# Mutating a minibinder against a DUF309 protein

The target, a DUF309 domain-containing protein from Rhodobacterales: MSFPRPVAYIPGQTPRHPEGLFEALRATVRPGMSEGALADCDALRAGLYYLDEGLFWEAHEVLEPVWMACPPNSAARQVAQALIQIANARLKLRMGRRQAAARIAALAGRHVTEVRHAGGEAPLGQSLESLERRLEALRQDLR

The starting 64-residue minibinder: METKEEKLKRKREEAIKAEARLLRKINDEGDKSAIKELKKLHKIMKKLGMAQFVKEKKQFFDLD

A model of the two together, with the target as the first chain:
């Protein structure tokens, strides 16, 4: 499906999105989905797209059901947490809240470390290298 | 008739929706009175077996 591409929502700076704008994407996560199915769902694809396009609040919206569907303490859950935290750290930067952004980025770094130590292959289809690239780009912008 | 498992699932879903409303009041509307209600809700959510959810959710928003 094609993904909505609204103007980025930045709390306190831009208007809120209409209610339900992301419900179709969020609903692509279904109860009982395998990790392989989650890796291919449109909620995850849209979340990664929104991260790349600077729609950070929107990335969190569509990634949240992916995170909820991952088993607690799984490598997939760690990946979803890291992606949401990268999105939220970047949103805090847009809001001028650099210290909050740095604290959230540190938590994302811990999740990426846990993914590295787990030693598995590409949880949610996300290579360690791609995750580390996103984290390093965030760290450069926090400097 | 709702099973015990279906009732627990419904209570968890209701709690997630209530949490989202309180977070909106705090983060978007500046309603600091909602912080006390969020703390009460988080205690209820922990009793519903959602302690990990609460811990992880707090880490997304840099909540104290």
């Amino acid at each position: 499906m094609s993904f909505p591409r609204p103007v980025a929502y930045i709390p306190g700076q831009t208007p809120r999105h209409p209610e339900g704008l992301f419900e179709a994407l969020r609903a692509t996560v279904r109860p009982g989905m395998s990790e392989g199915a989650l890796a291919d769902c449109d909620a995850l694809r849209a979340g990664l797209y929104y991260l790349d396009e600077g729609l950070f609040w929107e990335a969190h919206e569509v990634l949240e059901p992916v995170w909820m569907a991952c088993p607690p303490n799984s490598a997939a859950r760690q990946v979803a947490q890291a992606l949401i935290q990268i999105a939220n750290a970047r949103l805090k930067l847009r809001m001028g809240r650099r210290q909050a952004a740095a604290r959230i980025a540190a938590l994302a770094g811990r999740h990426v470390t846990e993914v590295r130590h787990a030693g598995g292959e590409a949880p949610l289809g996300q290579s360690l290298e791609s995750l580390e690239r996103r984290l390093e780009a965030l760290r450069q912008d926090l400097r | 008739m709702e099973t015990k498992e279906e009732k627990l699932k419904r209570k968890r879903e209701e709690a997630i929706k209530a949490e989202a409303r309180l977070l909106r009041k705090i983060n978007d509307e500046g309603d600091k009175s909602a912080i006390k209600e969020l703390k009460k809700l988080h205690k209820i959510m922990k009793k519903l077996g959602m302690a990990q959810f609460v811990k992880e959710k707090k880490q997304f928003f840099d909540l104290d």

The target's site is mostly helical. Trp67 and Ile84 offer nonpolar surface among His60, Gln81, Gln85 and Asn88, with charges at Glu64, Arg77 and Arg103. The binder lays its third helix here, while its first helix reaches target loop residues Tyr9 and Arg16.

All structures and outcomes here are computed, not measured. Each trial mutates the binder that is the current lead, initially the starting design, and is compared with it.

## Trial 1

What does Asp28Glu/Glu56Phe/Phe60Lys/Asp62Gly do?

Predicted affinity decreases sharply, and the binder docks differently. Its Phe56 takes over the target's Trp67 and Ile84 from position 60, while Lys60 pairs with target Glu61. Salt bridges to the target's Arg77 and Arg103 disappear, so the replacement ring apparently cannot preserve the original arrangement.

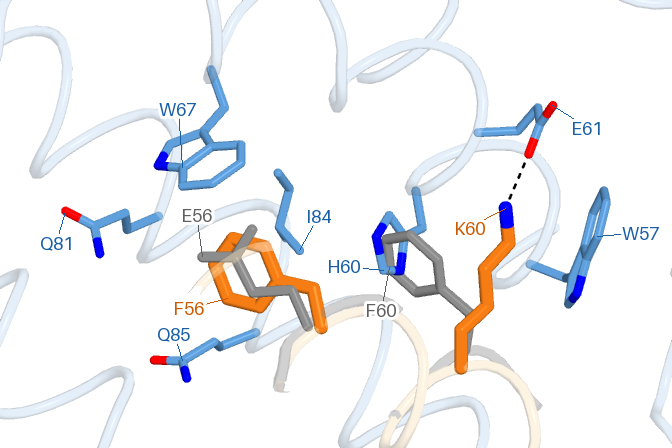
Phe60Lys and Glu56Phe near target His60, Glu61 and Trp67, with the old binder laid onto the new pose, old side chains gray, new ones orange and target residues blue. In every panel, a dashed line is a polar contact in that particular model; the discussion ignores those that don't recur across predictions.

## Trial 2

How does Phe53Tyr/Glu56Arg/Phe61Glu/Asp62Trp fare?

It is a much poorer predicted binder, with no reliable placement on the target. Binder Glu56 and Asp62 pair with target arginines in the current lead, so reversing one charge and removing the other plausibly contributes.

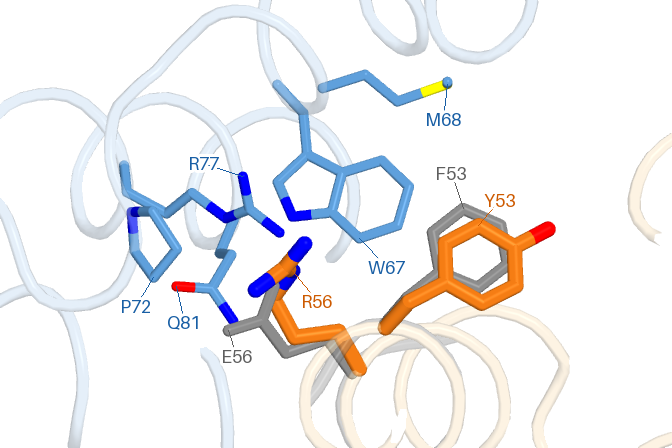
Glu56Arg and Phe53Tyr, overlaid on the lead's pose, beside target Trp67, Met68 and Arg77.

## Trial 3

What follows from Ile16Leu/Phe53Tyr/Lys57Arg/Phe60Leu?

The set is predicted to weaken binding, and the pose shifts. Binder Arg57 preserves the salt bridge to target Glu64, but Tyr53 loses target Met68, and the smaller Leu60 gives up the target's His60 and Gln81. Reduced packing may be the cost.

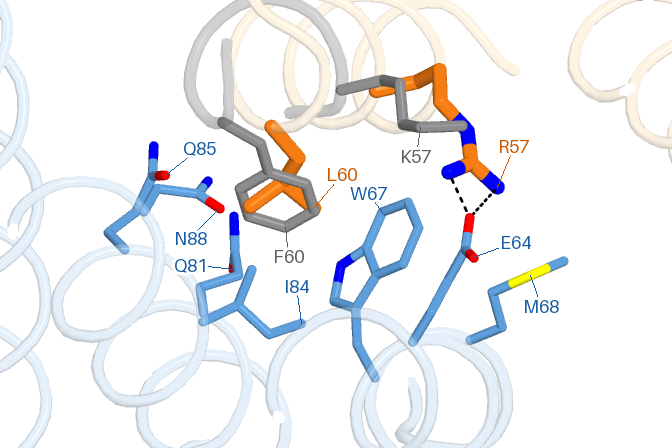
Phe60Leu and Lys57Arg among target Glu64, Trp67 and Ile84.

## Trial 4

What about Lys57Arg/Phe60Leu alone?

This pair is also expected to hurt, despite new polar contacts from the binder's first helix. Binder Arg57 keeps lysine's partners, whereas Leu60 loses the target's His60 and Gln85. That points toward the leucine, without isolating it.

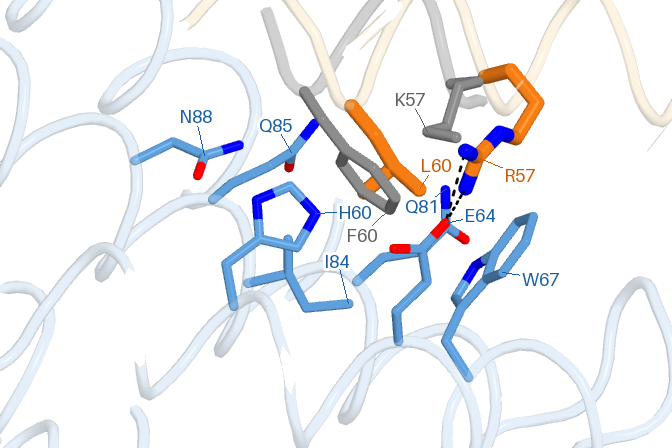
Phe60Leu and Lys57Arg with target His60, Glu64, Trp67 and Gln85.

## Trial 5

How does Arg24Lys/Glu56Leu/Phe60Tyr/Phe61Ile compare?

It is a poorer predicted binder and adopts another pose. Binder Tyr60 leaves the target's Trp67 and Ile84 to hydrogen-bond with target Glu61. Leu56 covers the vacated surface but cannot pair with target Arg77, and Ile61 makes no lasting contact. As in trial 1, a nonpolar 56 and a more polar 60 accompany rearrangement.

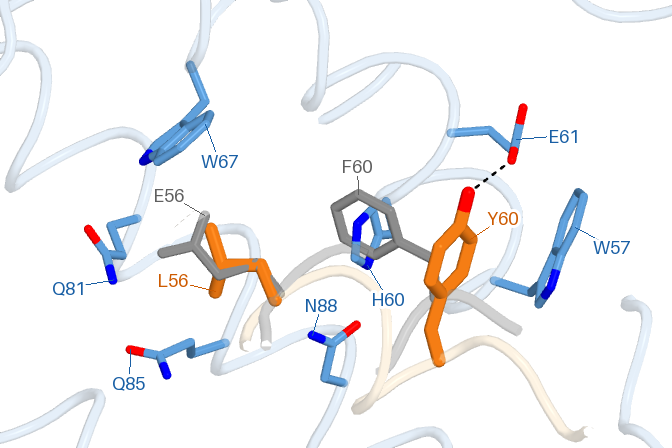
Phe60Tyr and Glu56Leu near target Glu61 and Trp67, with the old binder laid onto the new pose.

## Trial 6

What is the effect of Leu22Ala/Arg24Gln/Glu56Phe/Asp62Gly?

The combination is predicted to be strongly deleterious, and its docking is uncertain. It removes the binder's acidic partners for target Arg77 and Arg103. Binder Leu22 has no steady target contact, though shrinking it could loosen the fold.

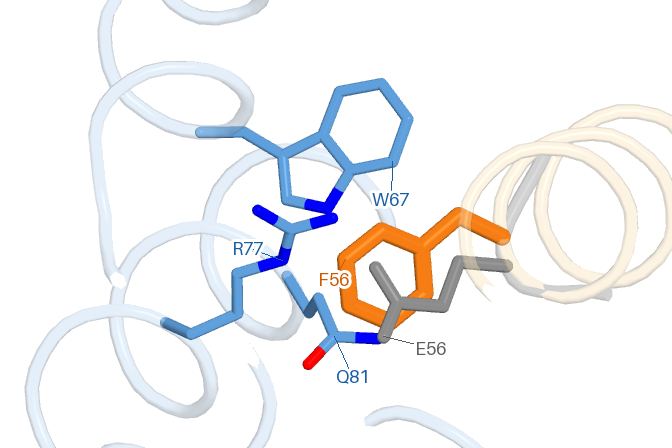
Glu56Phe, overlaid on the lead's pose, beside target Trp67, Arg77 and Gln81.

## Trial 7

Where does Phe61Tyr/Asp62Ser leave the design?

It is predicted to be neutral and is not kept. Binder Tyr61 still rests on target His60, and its hydroxyl adds a hydrogen bond to target Glu64. Ser62 surrenders the salt bridge to target Arg103 and nearby packing. Gain and loss may cancel.

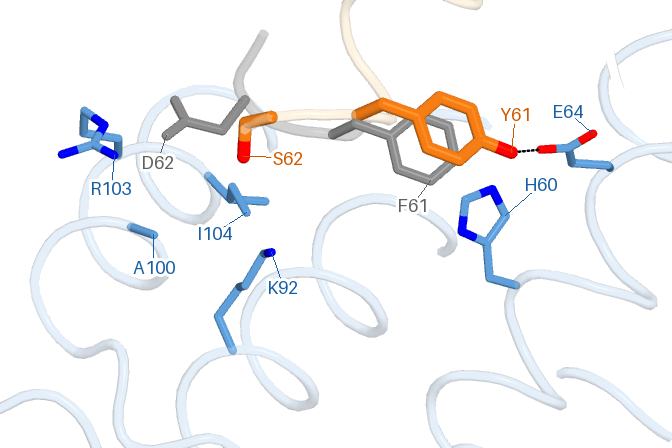
Phe61Tyr and Asp62Ser with target His60, Glu64 and Arg103.

## Trial 8

What happens with Phe53Trp/Glu56Lys?

Predicted affinity decreases steeply, and no dependable pose emerges. Binder Lys56 would bring a positive charge to target Arg77, while the bulkier Trp53 might crowd the target's Trp67 and Met68. Either could be responsible.

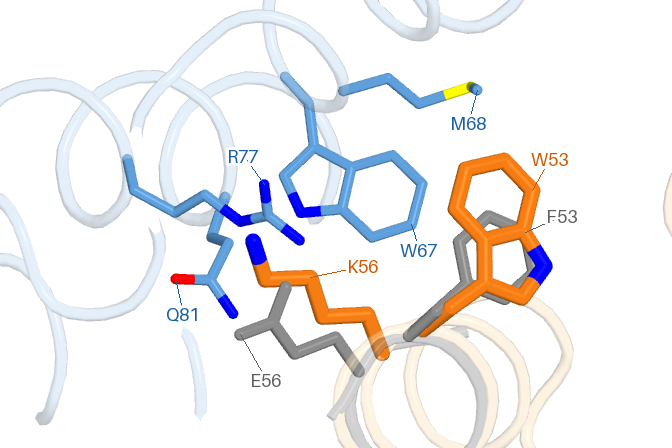
Glu56Lys and Phe53Trp, overlaid on the lead's pose, near target Trp67, Met68 and Arg77.

## Trial 9

What comes of Arg24Lys/Phe53Tyr/Phe60Lys/Phe61Tyr?

These mutations are expected to hurt badly, leaving the placement unresolved. Binder Lys60 is a likely contributor, since it puts a charge where a ring covers the target's Trp67 and Ile84.

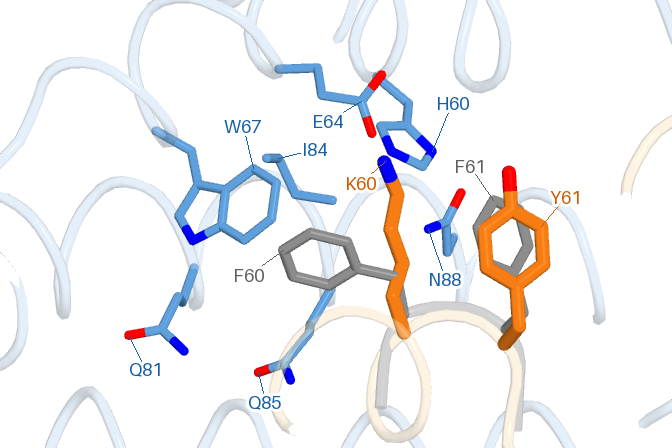
Phe60Lys and Phe61Tyr, overlaid on the lead's pose, near target His60, Trp67 and Ile84.

## Trial 10

How does the binder respond to Gln59Ile/Asp62Ile?

The pair is predicted to weaken binding greatly, with no trustworthy pose. The target's nearby Leu107 and Ile104 might seem to invite isoleucine. However, binder position 62 loses its charge partnership with target Arg103, and branching at 59 may strain the binder's helix.

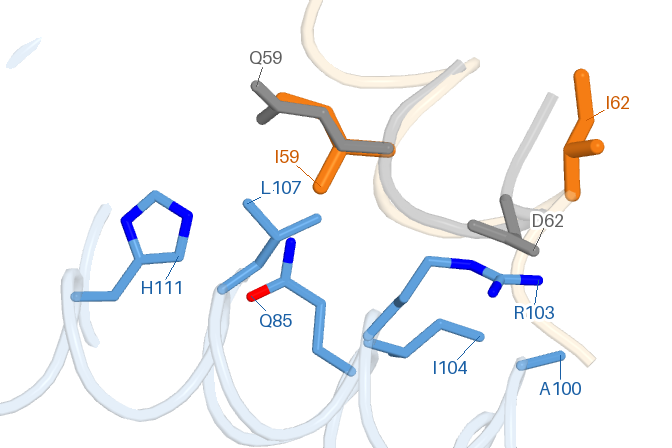
Asp62Ile and Gln59Ile, overlaid on the lead's pose, beside target Arg103, Ile104 and Leu107.

## Trial 11

What does Asp28Glu/Gln59Glu/Phe60Met/Phe61Tyr do?

Predicted affinity increases, and this variant becomes the current lead. Binder Glu59 keeps its packing on target Leu107 and adds hydrogen bonds to the target's His111 and, through a backbone contact, Gln85. Flexible, nonpolar Met60 still covers the target's Trp67 and Ile84, and Tyr61 hydrogen-bonds to target Glu64. The new bonds may outweigh Glu28's lost polar contacts, but no single mutation can be credited.

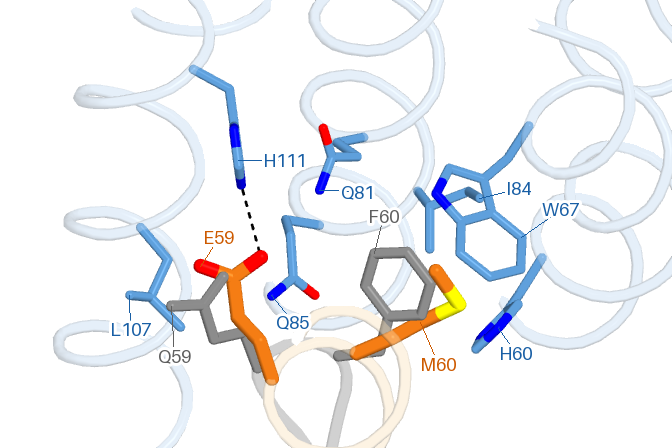
Phe60Met and Gln59Glu among target Trp67, Ile84, Gln85 and His111.

## Trial 12

How does Arg12Gln/Glu28Asp/Met60Phe/Tyr61His compare?

It is predicted to be deleterious. Binder Phe60 regains its original contacts, and Arg12 and Gln12 both lie off the interface. His61 retains the hydrogen bond to target Glu64 but loses tyrosine's packing on target His60. That loss may matter, although the two reversions cloud the comparison.

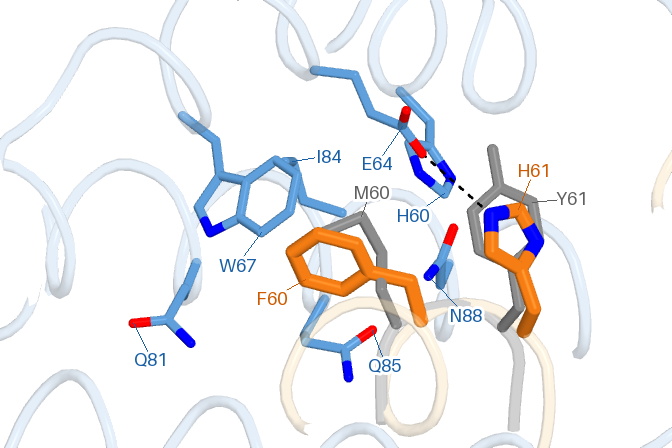
Met60Phe and Tyr61His with target His60, Glu64 and Trp67.

## Trial 13

What is the effect of Arg24Lys/Ile26Val?

This is a better predicted binder and becomes the current lead. Binder Lys24 packs against target Arg16 despite their like charges, whereas Arg24 only grazes it. Position 26 stays off the interface. Binder Glu28 gains hydrogen bonds to the target's Tyr9 and Trp57 and packs on its Pro11, while the third helix loses some hydrogen bonds. The smaller side chains may let the first helix settle better.

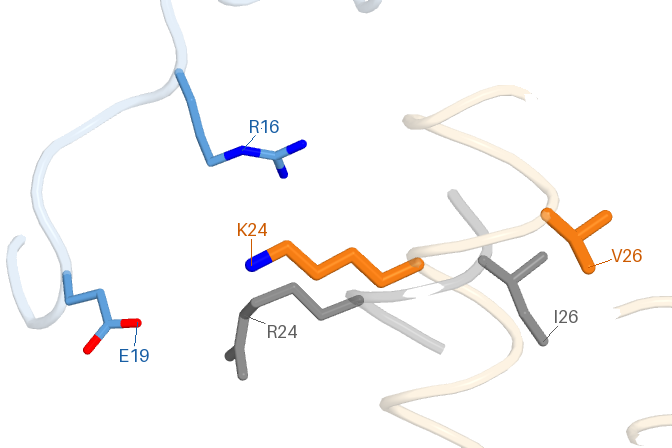
Arg24Lys and Ile26Val, shown with target Arg16 and Glu19.

## Trial 14

What follows from Glu28Tyr/Gln52Ile/Tyr61Gln/Asp62His?

The variant is a far poorer predicted binder, with no convincing pose. It removes the binder's acids facing target Arg16 and Arg103, along with the ring against target His60. Any of these losses could contribute.

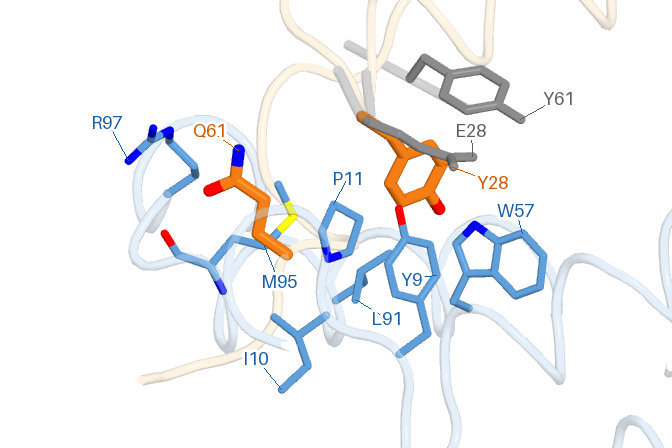
Glu28Tyr and Tyr61Gln, overlaid on the lead's pose, with target Tyr9, Pro11 and Trp57.

## Trial 15

How does Asn27Tyr/Glu56Asp/Lys57Ile/Met60Lys fare?

It is predicted to weaken binding severely, and the pose is uncertain. Binder Lys60 again brings charge to a nonpolar patch, Ile57 cannot form a salt bridge with target Glu64, and the shorter Asp56 may fall short of target Arg77.

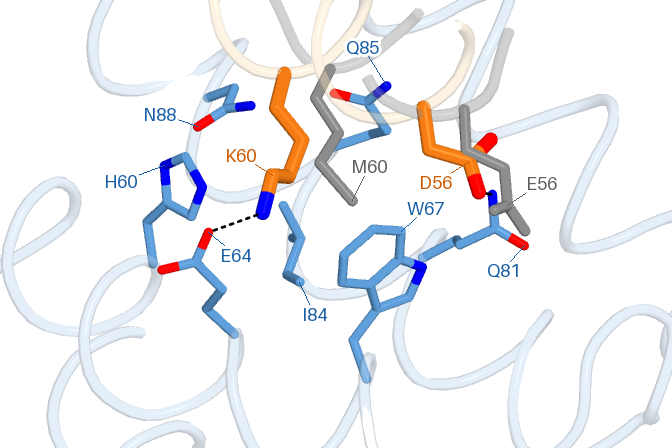
Met60Lys and Glu56Asp near target Trp67, Gln81 and Ile84.

## Trial 16

What happens with Glu28Asp/Glu59Tyr?

Predicted affinity decreases markedly, and the binder cannot be placed reliably. Its Asp28 may be too short for glutamate's hydrogen-bond network, although aspartate docks well in the starting design. Suspicion therefore also falls on bulky Tyr59, which replaces the acid bonded to target His111.

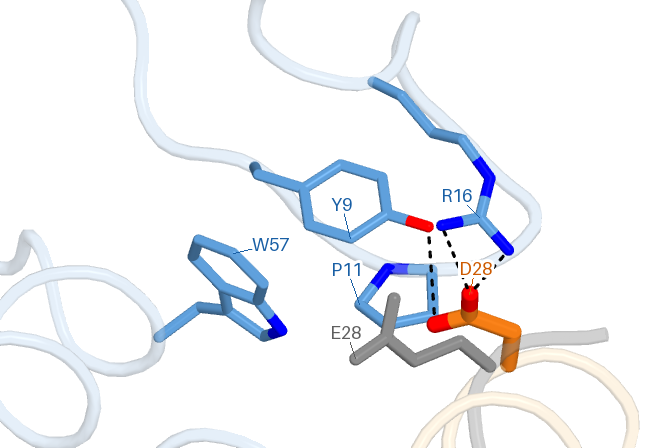
Glu28Asp beside target Tyr9, Pro11, Arg16 and Trp57.

## Trial 17

What does Tyr61Gly/Asp62Glu do?

It is expected to hurt greatly, and the pose shifts. Binder Gly61 has no side chain to lay on target His60, and Glu62 loses target Arg103 despite keeping its charge. Glycine may loosen the helix end that positions the acid.

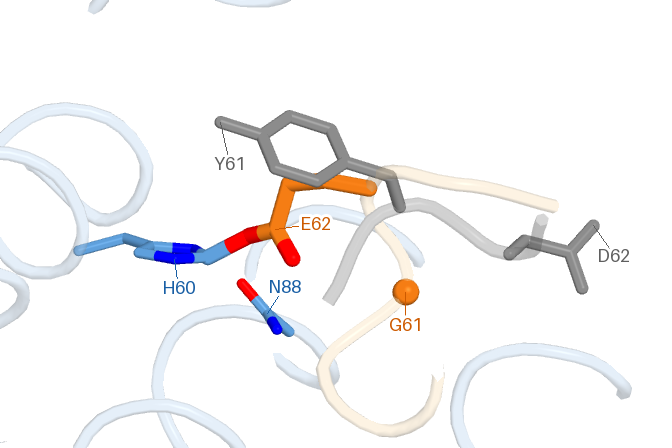
Asp62Glu and Tyr61Gly with target His60 and Asn88, the old binder laid onto the new pose.

## What the target wants

The best design comes from trial 13 and carries Arg24Lys/Ile26Val/Asp28Glu/Gln59Glu/Phe60Met/Phe61Tyr. It is a far better predicted binder than the start, with a confidently modelled interface.

Its sequence: METKEEKLKRKREEAIKAEARLLKKVNEEGDKSAIKELKKLHKIMKKLGMAQFVKEKKEMYDLD

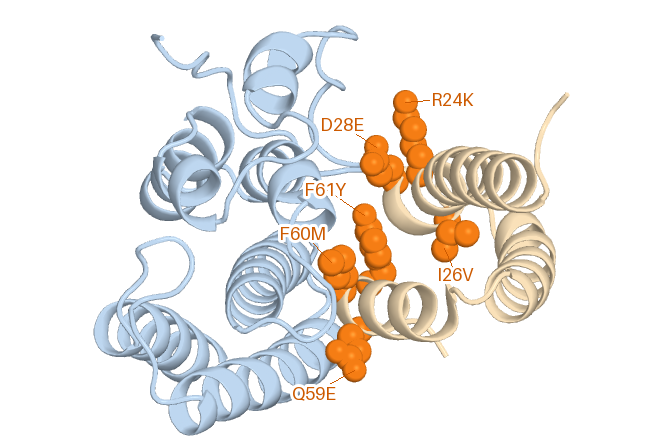
The final complex, with the target pale blue, the binder pale orange and side chains that differ from the start as orange spheres.

The predictions favor a nonpolar center on the binder's third helix: Phe53 against the target's Trp67 and Met68, methionine or phenylalanine at 60 against its Trp67 and Ile84, and a ring such as Tyr61 against its His60.

Around that center, they favor complementary polar groups. Binder Glu56 pairs with target Arg77, Lys57 with target Glu64, Glu59 with target His111, and Asp62 with target Arg103. On the first helix, with Lys24 nearby, binder Glu28 engages the target's Tyr9, Arg16 and Trp57.

Because mutations come in groups, the warnings are inferences. The predictions disfavor replacing binder Glu56 or Phe53, putting lysine, tyrosine or leucine at 60, placing isoleucine or tyrosine at 59, and removing the ring at 61. Asp62 is best retained too, since serine, alongside Tyr61, is its only replacement without a predicted loss.